Fitting a nanobody to a CULT domain

The surface this nanobody covers is a patch of strands and loops, rich in small and nonpolar side chains, on a CULT domain-containing protein from Solidesulfovibrio. Every complex described here is a computer model, and every binding outcome is a prediction drawn from those models.

The target sequence: MVCAACRLMITAPSWRVAVAGTHRHVFANPLGHVFEIGCFAAAPGCAAIGSATSDFSWFPGTLWQAAVCVACGRHLGWRYVQSDGGTFFGLILNRLHQMPENLA

The starting nanobody: QVQLQESGGGLVQPGGSLRLSCAASGSTSGIEIMGWYRQDPGKGRELVALIFDNGSTHYAGSVKGRFTISRDNAKNTVYLEMSSLKPEDTAVYYCNARRFVFGQPADTFWGQGTQVTVSS

The two are predicted to dock like this:
């Protein structure tokens, strides 16, 4: 799965995970912007930027940072840190393009 | 409001070096990405380099190994060290800053540009 703006490899379907019962979520932020996100265990093409915060987190008990494409800086979603130290990415699905990849 | 002021451009011979500076002033909180773009007449702006608030960097392939982006957080200033300059590097160079609020892009700021000319 590649960045829609610059085609950098971001993540893969094999990294999909369920968080809070599902892989896919639709959330609104405090500004009223609606995002459809997919949860991924890893996103090597993302950089996590800004200070980690729990403010307005869609996943209770987590800290989050904005996640951007390492090549072009396009906002792709958020990196979350769970209370046990585990991490996942909530990536905005319409900002990724799916590419053919090997079967797991 | 954020103002970006570029400096350090000029005329240089091929193989020469220049250091560009970009000073940010005003309400700079939330600026998480800064970078340099360049533009030839009649073309769009081309990404040259990015620096993220976590210290990581990215370079366009055409400048990798010759250009270095860095940041002085105390001065809110970003630098572009340019070495081994080529005539193809001739362009107007623009500083860019991106503000994030609530974990998403809020504002983008551009400088006025500084001319770099590489010619014998």
């Amino acid at each position: 799965m590649v960045c829609a703006a610059c085609r950098l490899m971001i993540t893969a379907p094999s990294w999909r995970v369920a968080v809070a019962g599902t892989h896919r979520h639709v959330f609104a932020n405090p500004l009223g912007h609606v995002f459809e996100i997919g949860c991924f265990a890893a996103a090597p093409g993302c950089a996590a930027i800004g200070s980690a915060t729990s403010d307005f987190s869609w996943f209770p008990g987590t800290l989050w940072q904005a996640a951007v494409c390492v090549a072009c800086g396009r906002h792709l979603g958020w990196r979350y840190v769970q209370s046990d130290g585990g991490t996942f990415f909530g990536l905005i699905l319409n900002r990724l393009h799916q590419m053919p990849e090997n079967l797991a | 409001q954020v103002q970006l002021q570029e400096s350090g451009g000029g005329l240089v011979q091929p193989g020469g070096s220049l250091r560009l500076s970009c000073a940010a002033s005003g309400s700079t909180s939330g600026i998480e990405i800064m970078g340099w773009y360049r533009q030839d007449p009649g073309k769009g702006r081309e990404l040259v380099a990015l620096i993220f608030d976590n210290g990581s960097t990215h370079y366009a392939g055409s400048v990798k190994g010759r250009f270095t982006i860095s940041r002085d957080n105390a001065k809110n200033t970003v630098y572009l060290e340019m070495s081994s300059l080529k005539p193809e590097d001739t362009a107007v160079y623009y500083c860019n800053a991106r503000r994030f609020v609530f974990g998403q892009p809020a504002d983008t700021f551009w400088g006025q540009g500084t001319q770099v000319t590489v010619s014998s």

Residues are numbered sequentially along each chain, without antibody numbering. The binder's CDR1 and CDR2 cover target Ile49 and Val68 and the loop from Val70 to Gly73. Its CDR3 shares that ground and runs on past target His75 and Trp78 to Asn29, Leu31, His33 and Phe56. Each round edits the best design so far, called the template.

Does D53Q/F102I improve or worsen binding to the target? It is predicted to worsen it greatly. In the template, binder Asp53 rests against target Ile49 and hydrogen bonds to the backbone of Gly50, while binder Phe102 lies against target Leu31 and Phe56. The variant has no reliable placement on the target, so we cannot tell whether the longer glutamine or the branched isoleucine is responsible.

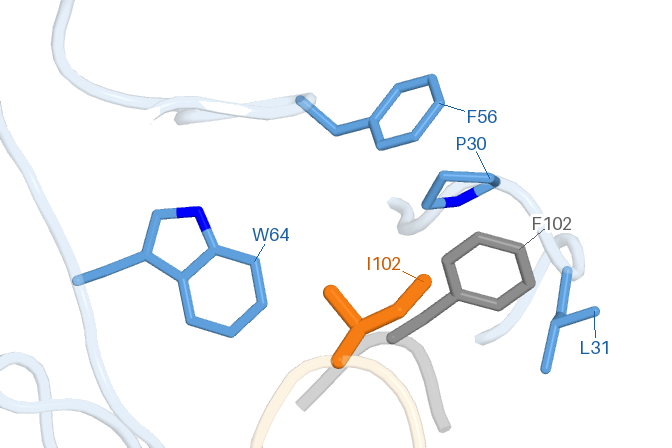
F102I overlaid on the template's pose near target Pro30, Leu31, Phe56 and Trp64, with the old side chain gray, the new one orange and target residues blue. The close-ups each come from a single predicted structure, whose polar contacts are dashed; the text goes by what most predictions agree on, which may be fewer bonds.

Were the binder to carry D53P, how would it fare? Likely far worse than the template, and the model cannot settle on a pose. Proline has no polar side chain to replace the hydrogen bond from Asp53 to target Gly50, and its ring may also distort CDR2.

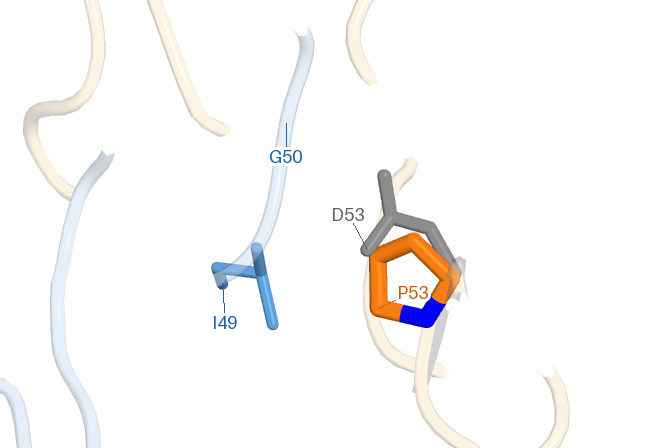
D53P overlaid on the template's pose beside target Ile49 and Gly50.

How would R98S change the binder's engagement with the target? It sharply weakens predicted engagement. Binder Arg98 lies against target Gly73 and hydrogen bonds to the backbone of Cys72 and Gly73, whereas serine keeps no lasting contact. Arginine is well suited to reaching backbone carbonyls, and serine is probably just too short.

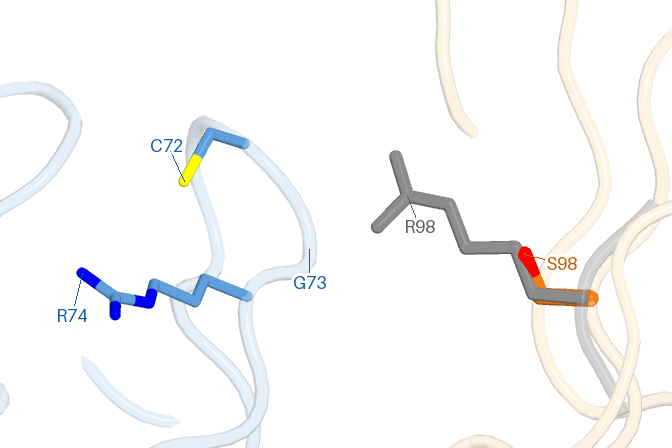
R98S beside target Cys72, Gly73 and Arg74.

What is the best estimate for N54L/F100Y: does it strengthen, weaken or preserve binding? It weakens it, by this estimate. Binder Asn54 hydrogen bonds to the backbone of target Ala48, but leucine only grazes Ala48, Gly50 and Gln65. Tyr100 keeps the same target neighbors as Phe100: Ile49, Ala66, Val68 and His75. The missing hydrogen bond is the visible loss, though a hydroxyl in that largely nonpolar site could also carry a cost.

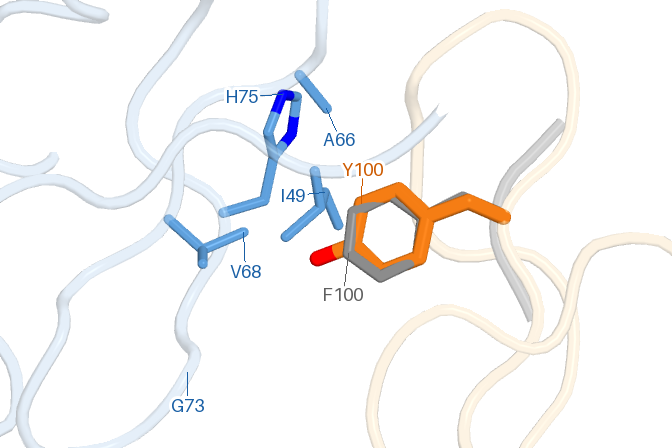
F100Y among target Ile49, Ala66, Val68 and His75.

Where does the I33G/G103S variant land relative to the template? Far below it in the predictions, with no dependable pose. Glycine removes the side chain with which binder Ile33 covers target Ile49, Val68 and Gly73. Serine adds one at binder Gly103, whose backbone hydrogen bonds to target His75 and Trp78. A gap at one site or crowding at the other could explain the result.

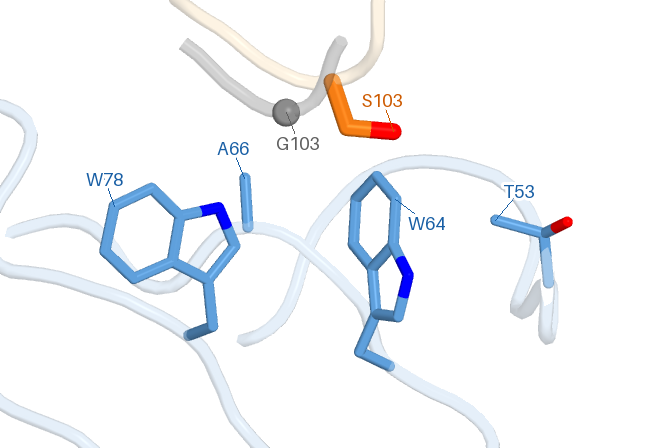
G103S overlaid on the template's pose near target Thr53, Trp64, Ala66 and Trp78.

Is F102P a gain or a loss for binding? The prediction is a large loss, and the binder's position becomes uncertain. Proline probably cannot reach target Leu31 and Phe56 as Phe102 does. It also constrains the backbone right next to the hydrogen bonds of binder Gly103.

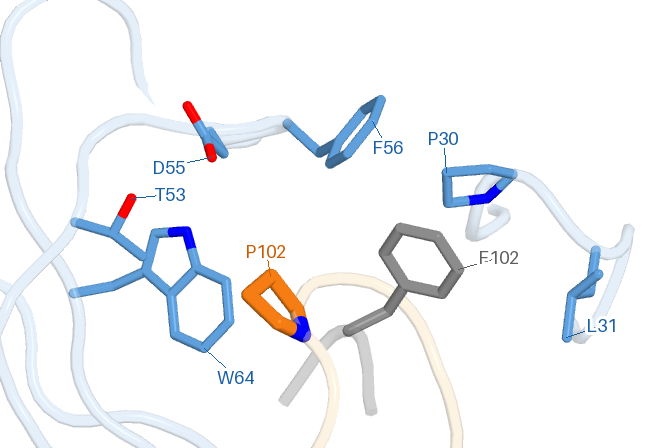
F102P near target Pro30, Leu31, Phe56 and Trp64.

How would a binder carrying P105L fare against the target? Likely worse than the template. Binder Pro105 sits against target His75, while the larger leucine only brushes it. The proline ring may supply both a close fit and a useful bend in CDR3.

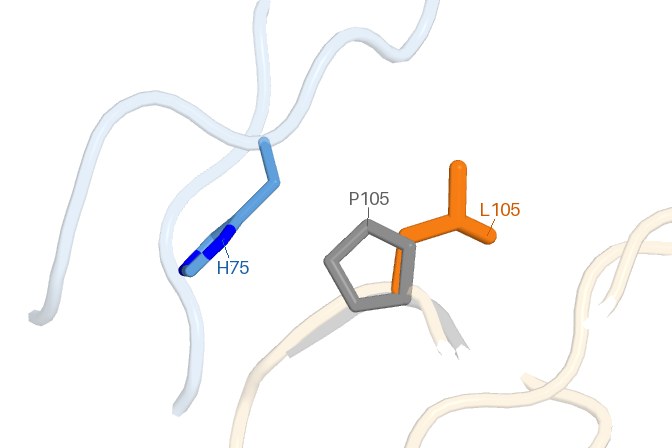
P105L beside target His75.

What does N54F do to engagement with the target? It greatly weakens it in the model, which finds no convincing pose. Like leucine earlier, phenylalanine cannot make the side-chain hydrogen bond that binder Asn54 offers target Ala48. With no accompanying edit this time, the result suggests that a small polar residue suits the position better than nonpolar bulk.

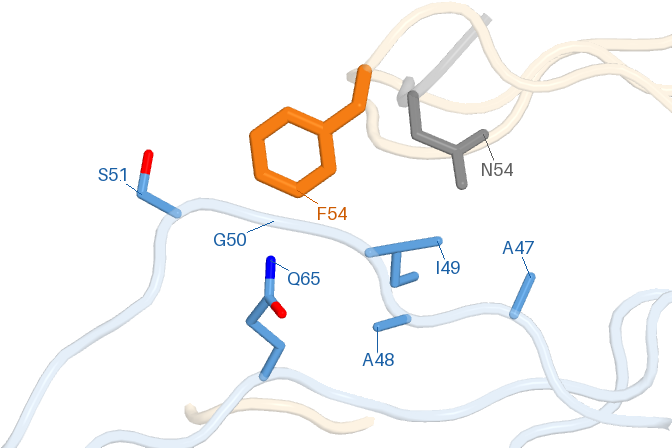
N54F near target Ala47, Ala48, Ile49, Gly50 and Gln65.

Should we expect H58N/Q104E to strengthen, weaken or preserve binding? The estimate is that it strengthens it. Binder Asn58 keeps the histidine's contact and backbone hydrogen bond with target Ala71, and adds contact with Val70. Binder Glu104 keeps the glutamine's hydrogen bonds to target Asn29 and His33 and settles against the His33 ring, where a negative charge may be welcome. Either edit could account for the gain, and both enter the template.

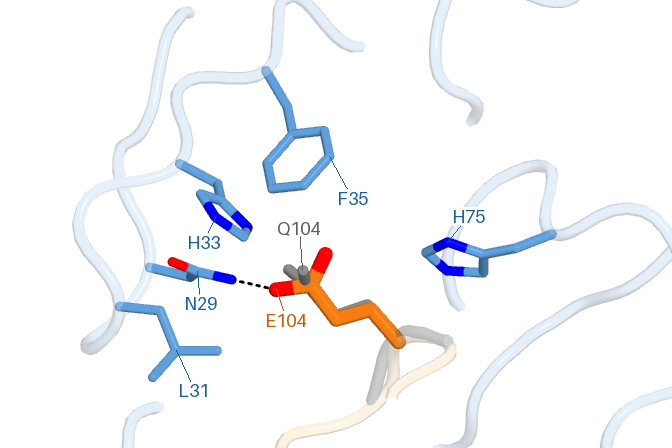
Q104E among target Asn29, Leu31, His33, Phe35 and His75.

Where does F102W/P105Q land against this new template? Below it, by prediction. Binder Trp102 adds target Pro30 and Trp64 to the Leu31 and Phe56 contacts, and binder Glu104 picks up target Phe35 and His75. Gln105, however, only skims target Gly73 and His75. Losing the proline may outweigh the added contacts, which would agree with P105L, but the tryptophan is not tested alone.

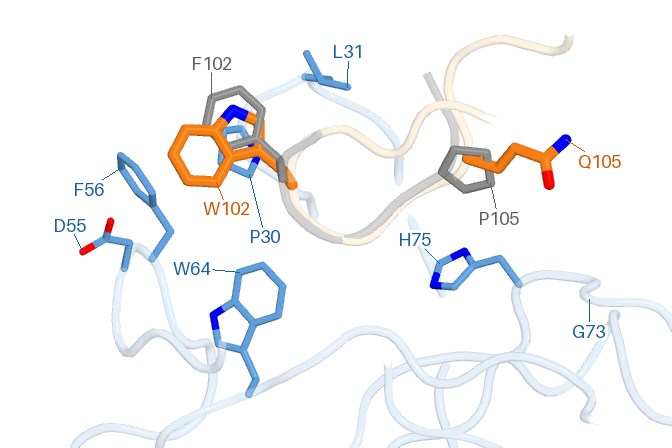
F102W/P105Q near target Pro30, Leu31, Phe56, Trp64, Gly73 and His75.

Is F102L/A106L a step up or a step down for binding? A step up, according to the model. Binder Leu102 holds on to target Leu31 and Phe56 and adds Pro30, so this nonpolar patch does not seem to require an aromatic partner. Binder Leu106 lightly touches target Leu31 and His33, where alanine made no consistent contact, and binder Glu104 gains target Phe35. The two leucines share the credit and are carried forward.

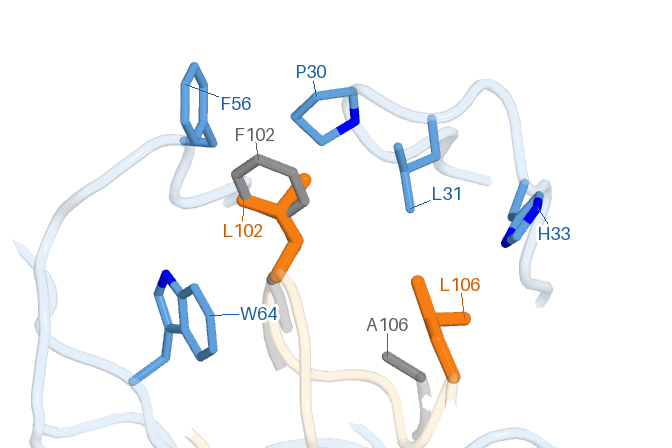
F102L/A106L near target Pro30, Leu31, His33, Phe56 and Trp64.

Were the binder to take on E32I/I33V, how would it do? Likely worse than the template. Binder Ile32 keeps the glutamate's contact with target Ile49 and adds Gly50. But Val33, one carbon smaller than isoleucine, loses target Val68 and Gly73 and scarcely reaches Ile49, and binder Asp53 also slips off Ile49. The shortened side chain at 33 looks like the more probable cause.

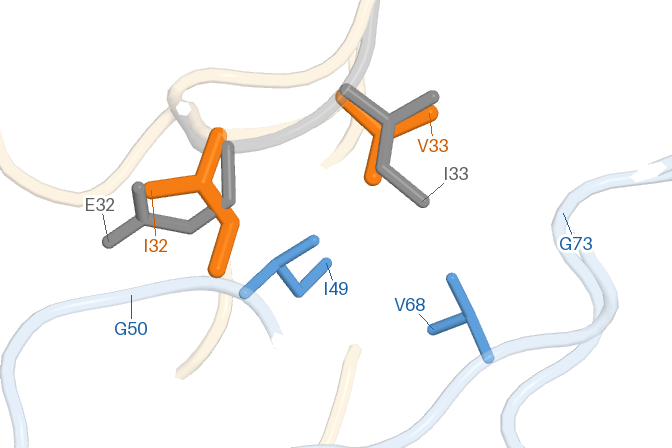
E32I/I33V near target Ile49, Gly50, Val68 and Gly73.

How would D53I/P105G alter engagement? It is expected to weaken it severely, leaving no trustworthy pose. Isoleucine lacks the polar group with which binder Asp53 bonds to target Gly50, and glycine removes the Pro105 ring from target His75. Both positions have already suffered from single edits, so both may contribute.

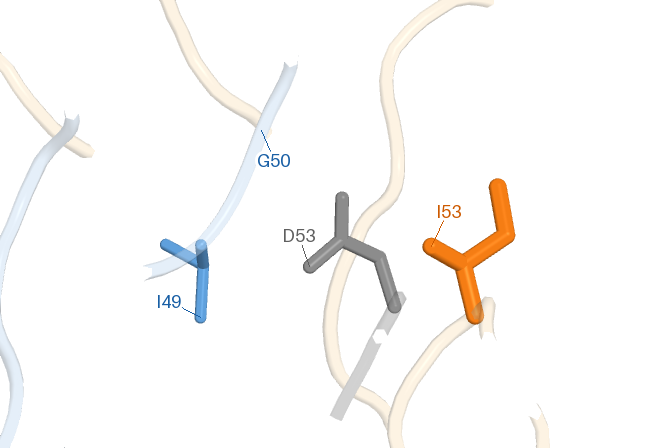
D53I beside target Ile49 and Gly50.

At a best estimate, does E32V/F100W strengthen, weaken or preserve binding? It weakens it by a wide margin. Binder Val32 still meets target Ile49. Trp100 covers target Ile49, Ala66 and Val68 and reaches His75, which Phe100 no longer does in this template. Elsewhere, binder Leu106 settles against target Leu31 and binder Asp53 loses Ile49. These small shifts do not explain so large a predicted drop, though the bigger ring may strain the fit.

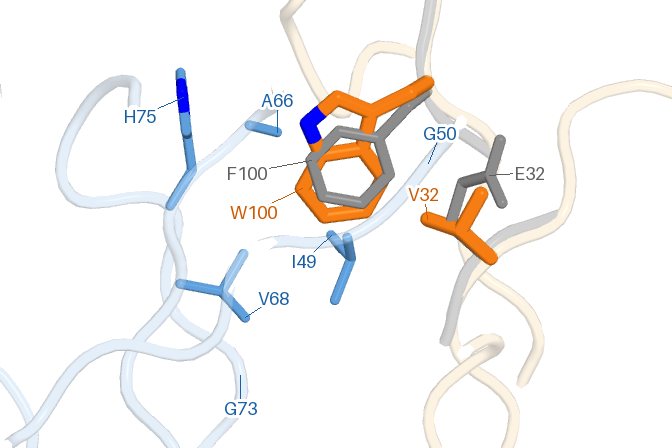
E32V/F100W near target Ile49, Gly50, Ala66, Val68 and His75.

Where does F100M/E104K fall relative to the template? Far below it in the model, which cannot place the binder with any certainty. Methionine replaces the binder's ring over target Ile49, Ala66 and Val68. Lysine reverses the charge of binder Glu104, which bonds to target Asn29 and His33 and lies against Phe35, and the new side chain cannot accept hydrogen bonds. Either change could be disruptive.

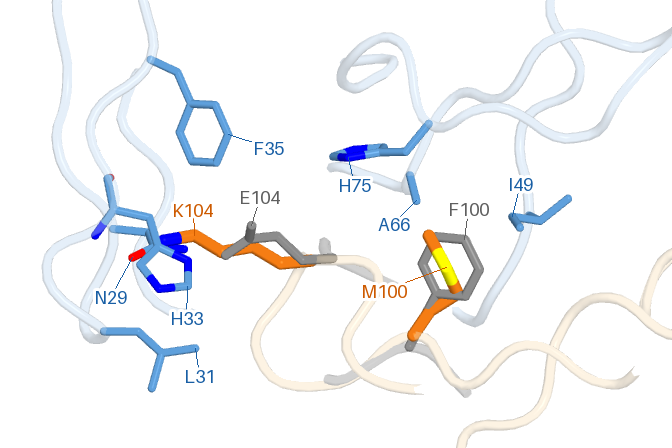
F100M/E104K overlaid on the template's pose near target Asn29, His33, Phe35, Ile49 and Ala66.

Does G103W help or hurt binding? It is predicted to hurt it badly. Binder Trp103 gains contact with target Thr53 and Trp64 and keeps the backbone hydrogen bond to His75, but loses the one to Trp78. Glycine probably lets the binder's backbone approach closely enough to make both.

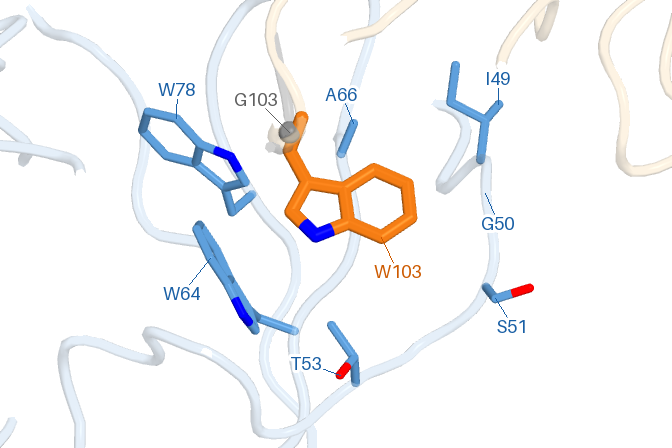
G103W near target Thr53, Trp64, Ala66 and Trp78.

With N58R/L106V, how would the binder fare? Likely far worse than the template. Binder Arg58 still touches target Ala71 but gives up the hydrogen bond and the Val70 contact. Val106 retains only a faint touch on target Leu31, and binder Glu104 loses target Phe35. Both sites lose something, so the blame cannot be divided.

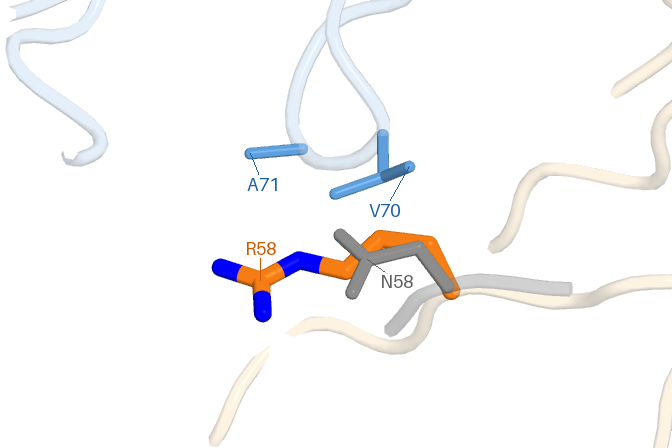
N58R beside target Val70 and Ala71.

How would E32L change the binder's hold on the target? It strengthens the predicted hold. Binder Leu32 keeps target Ile49 and adds Gly50, plausibly a better match for this nonpolar spot than a charged glutamate. Isoleucine made the same contacts earlier, which adds to the suspicion that I33V spoiled that round. Leu32 joins the template.

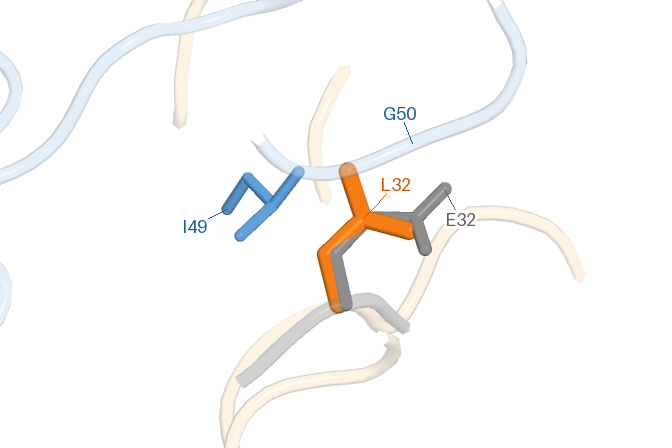
E32L beside target Ile49 and Gly50.

Is F100M on its own estimated to strengthen, weaken or preserve binding? It weakens it greatly, by this estimate. Binder Met100 keeps target Ile49 but loses Ala66 and Val68, and binder Gly103 loses its hydrogen bond to target Trp78. The phenyl ring seems both to fill this site and to support the neighboring stretch of CDR3. This edit may therefore have been enough to sink F100M/E104K, leaving the lysine's effect unknown.

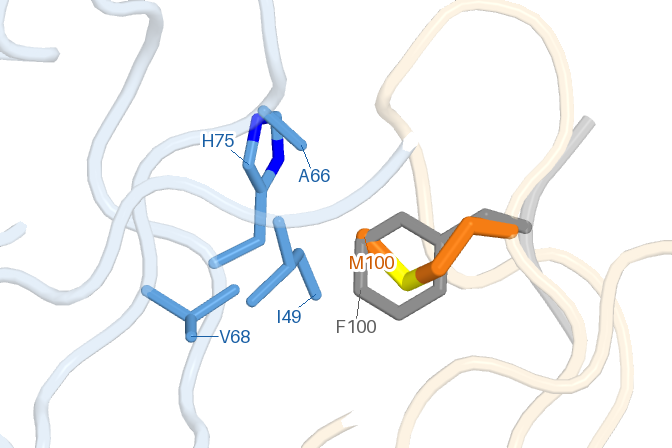
F100M among target Ile49, Ala66, Val68 and His75.

The best design overall carries E32L/H58N/F102L/Q104E/A106L. It is predicted to bind far better than the starting nanobody, and its interface is modeled with confidence.

Its sequence: QVQLQESGGGLVQPGGSLRLSCAASGSTSGILIMGWYRQDPGKGRELVALIFDNGSTNYAGSVKGRFTISRDNAKNTVYLEMSSLKPEDTAVYYCNARRFVLGEPLDTFWGQGTQVTVSS

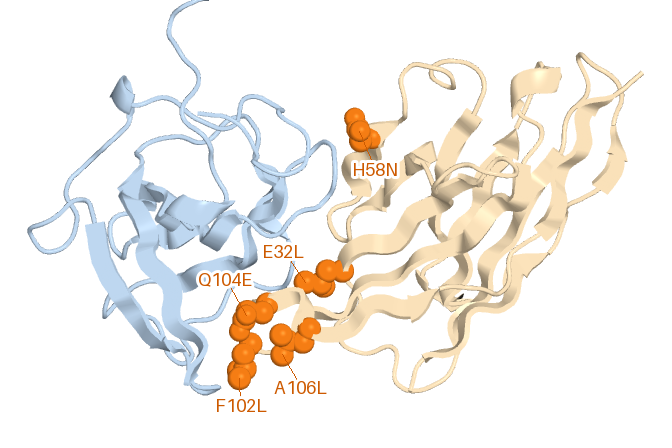
The whole final complex, with the target pale blue, the binder pale orange and the side chains that differ from the start as orange spheres.

What does this target want from a binder? Around target Ile49 and Val68, the predictions favor closely fitted nonpolar side chains: binder Leu32, Ile33 and Phe100. Binder Phe52 also covers this area and Leu50 meets target Cys72, though neither is tested. At the patch of target Pro30, Leu31 and Phe56, the favored design uses binder Leu102, introduced together with Leu106, which makes no firm contact.

The predictions also favor polar side chains that reach the target's exposed backbone: binder Asp53 to Gly50, Asn54 to Ala48, Asn58 to Ala71, and Arg98 to Cys72 and Gly73. In CDR3 they favor Gly103 for its close approach to target His75 and Trp78, Glu104 facing target Asn29 and His33, and Pro105 against target His75.

They argue against trading those hydrogen bonds for nonpolar bulk, shortening binder residue 33 or 98, replacing Phe100 or Pro105, putting proline at 53 or 102, and giving 103 a side chain. Extra contact alone is a poor guide, since every tryptophan tried touches more of the target and belongs to a variant predicted to bind less well.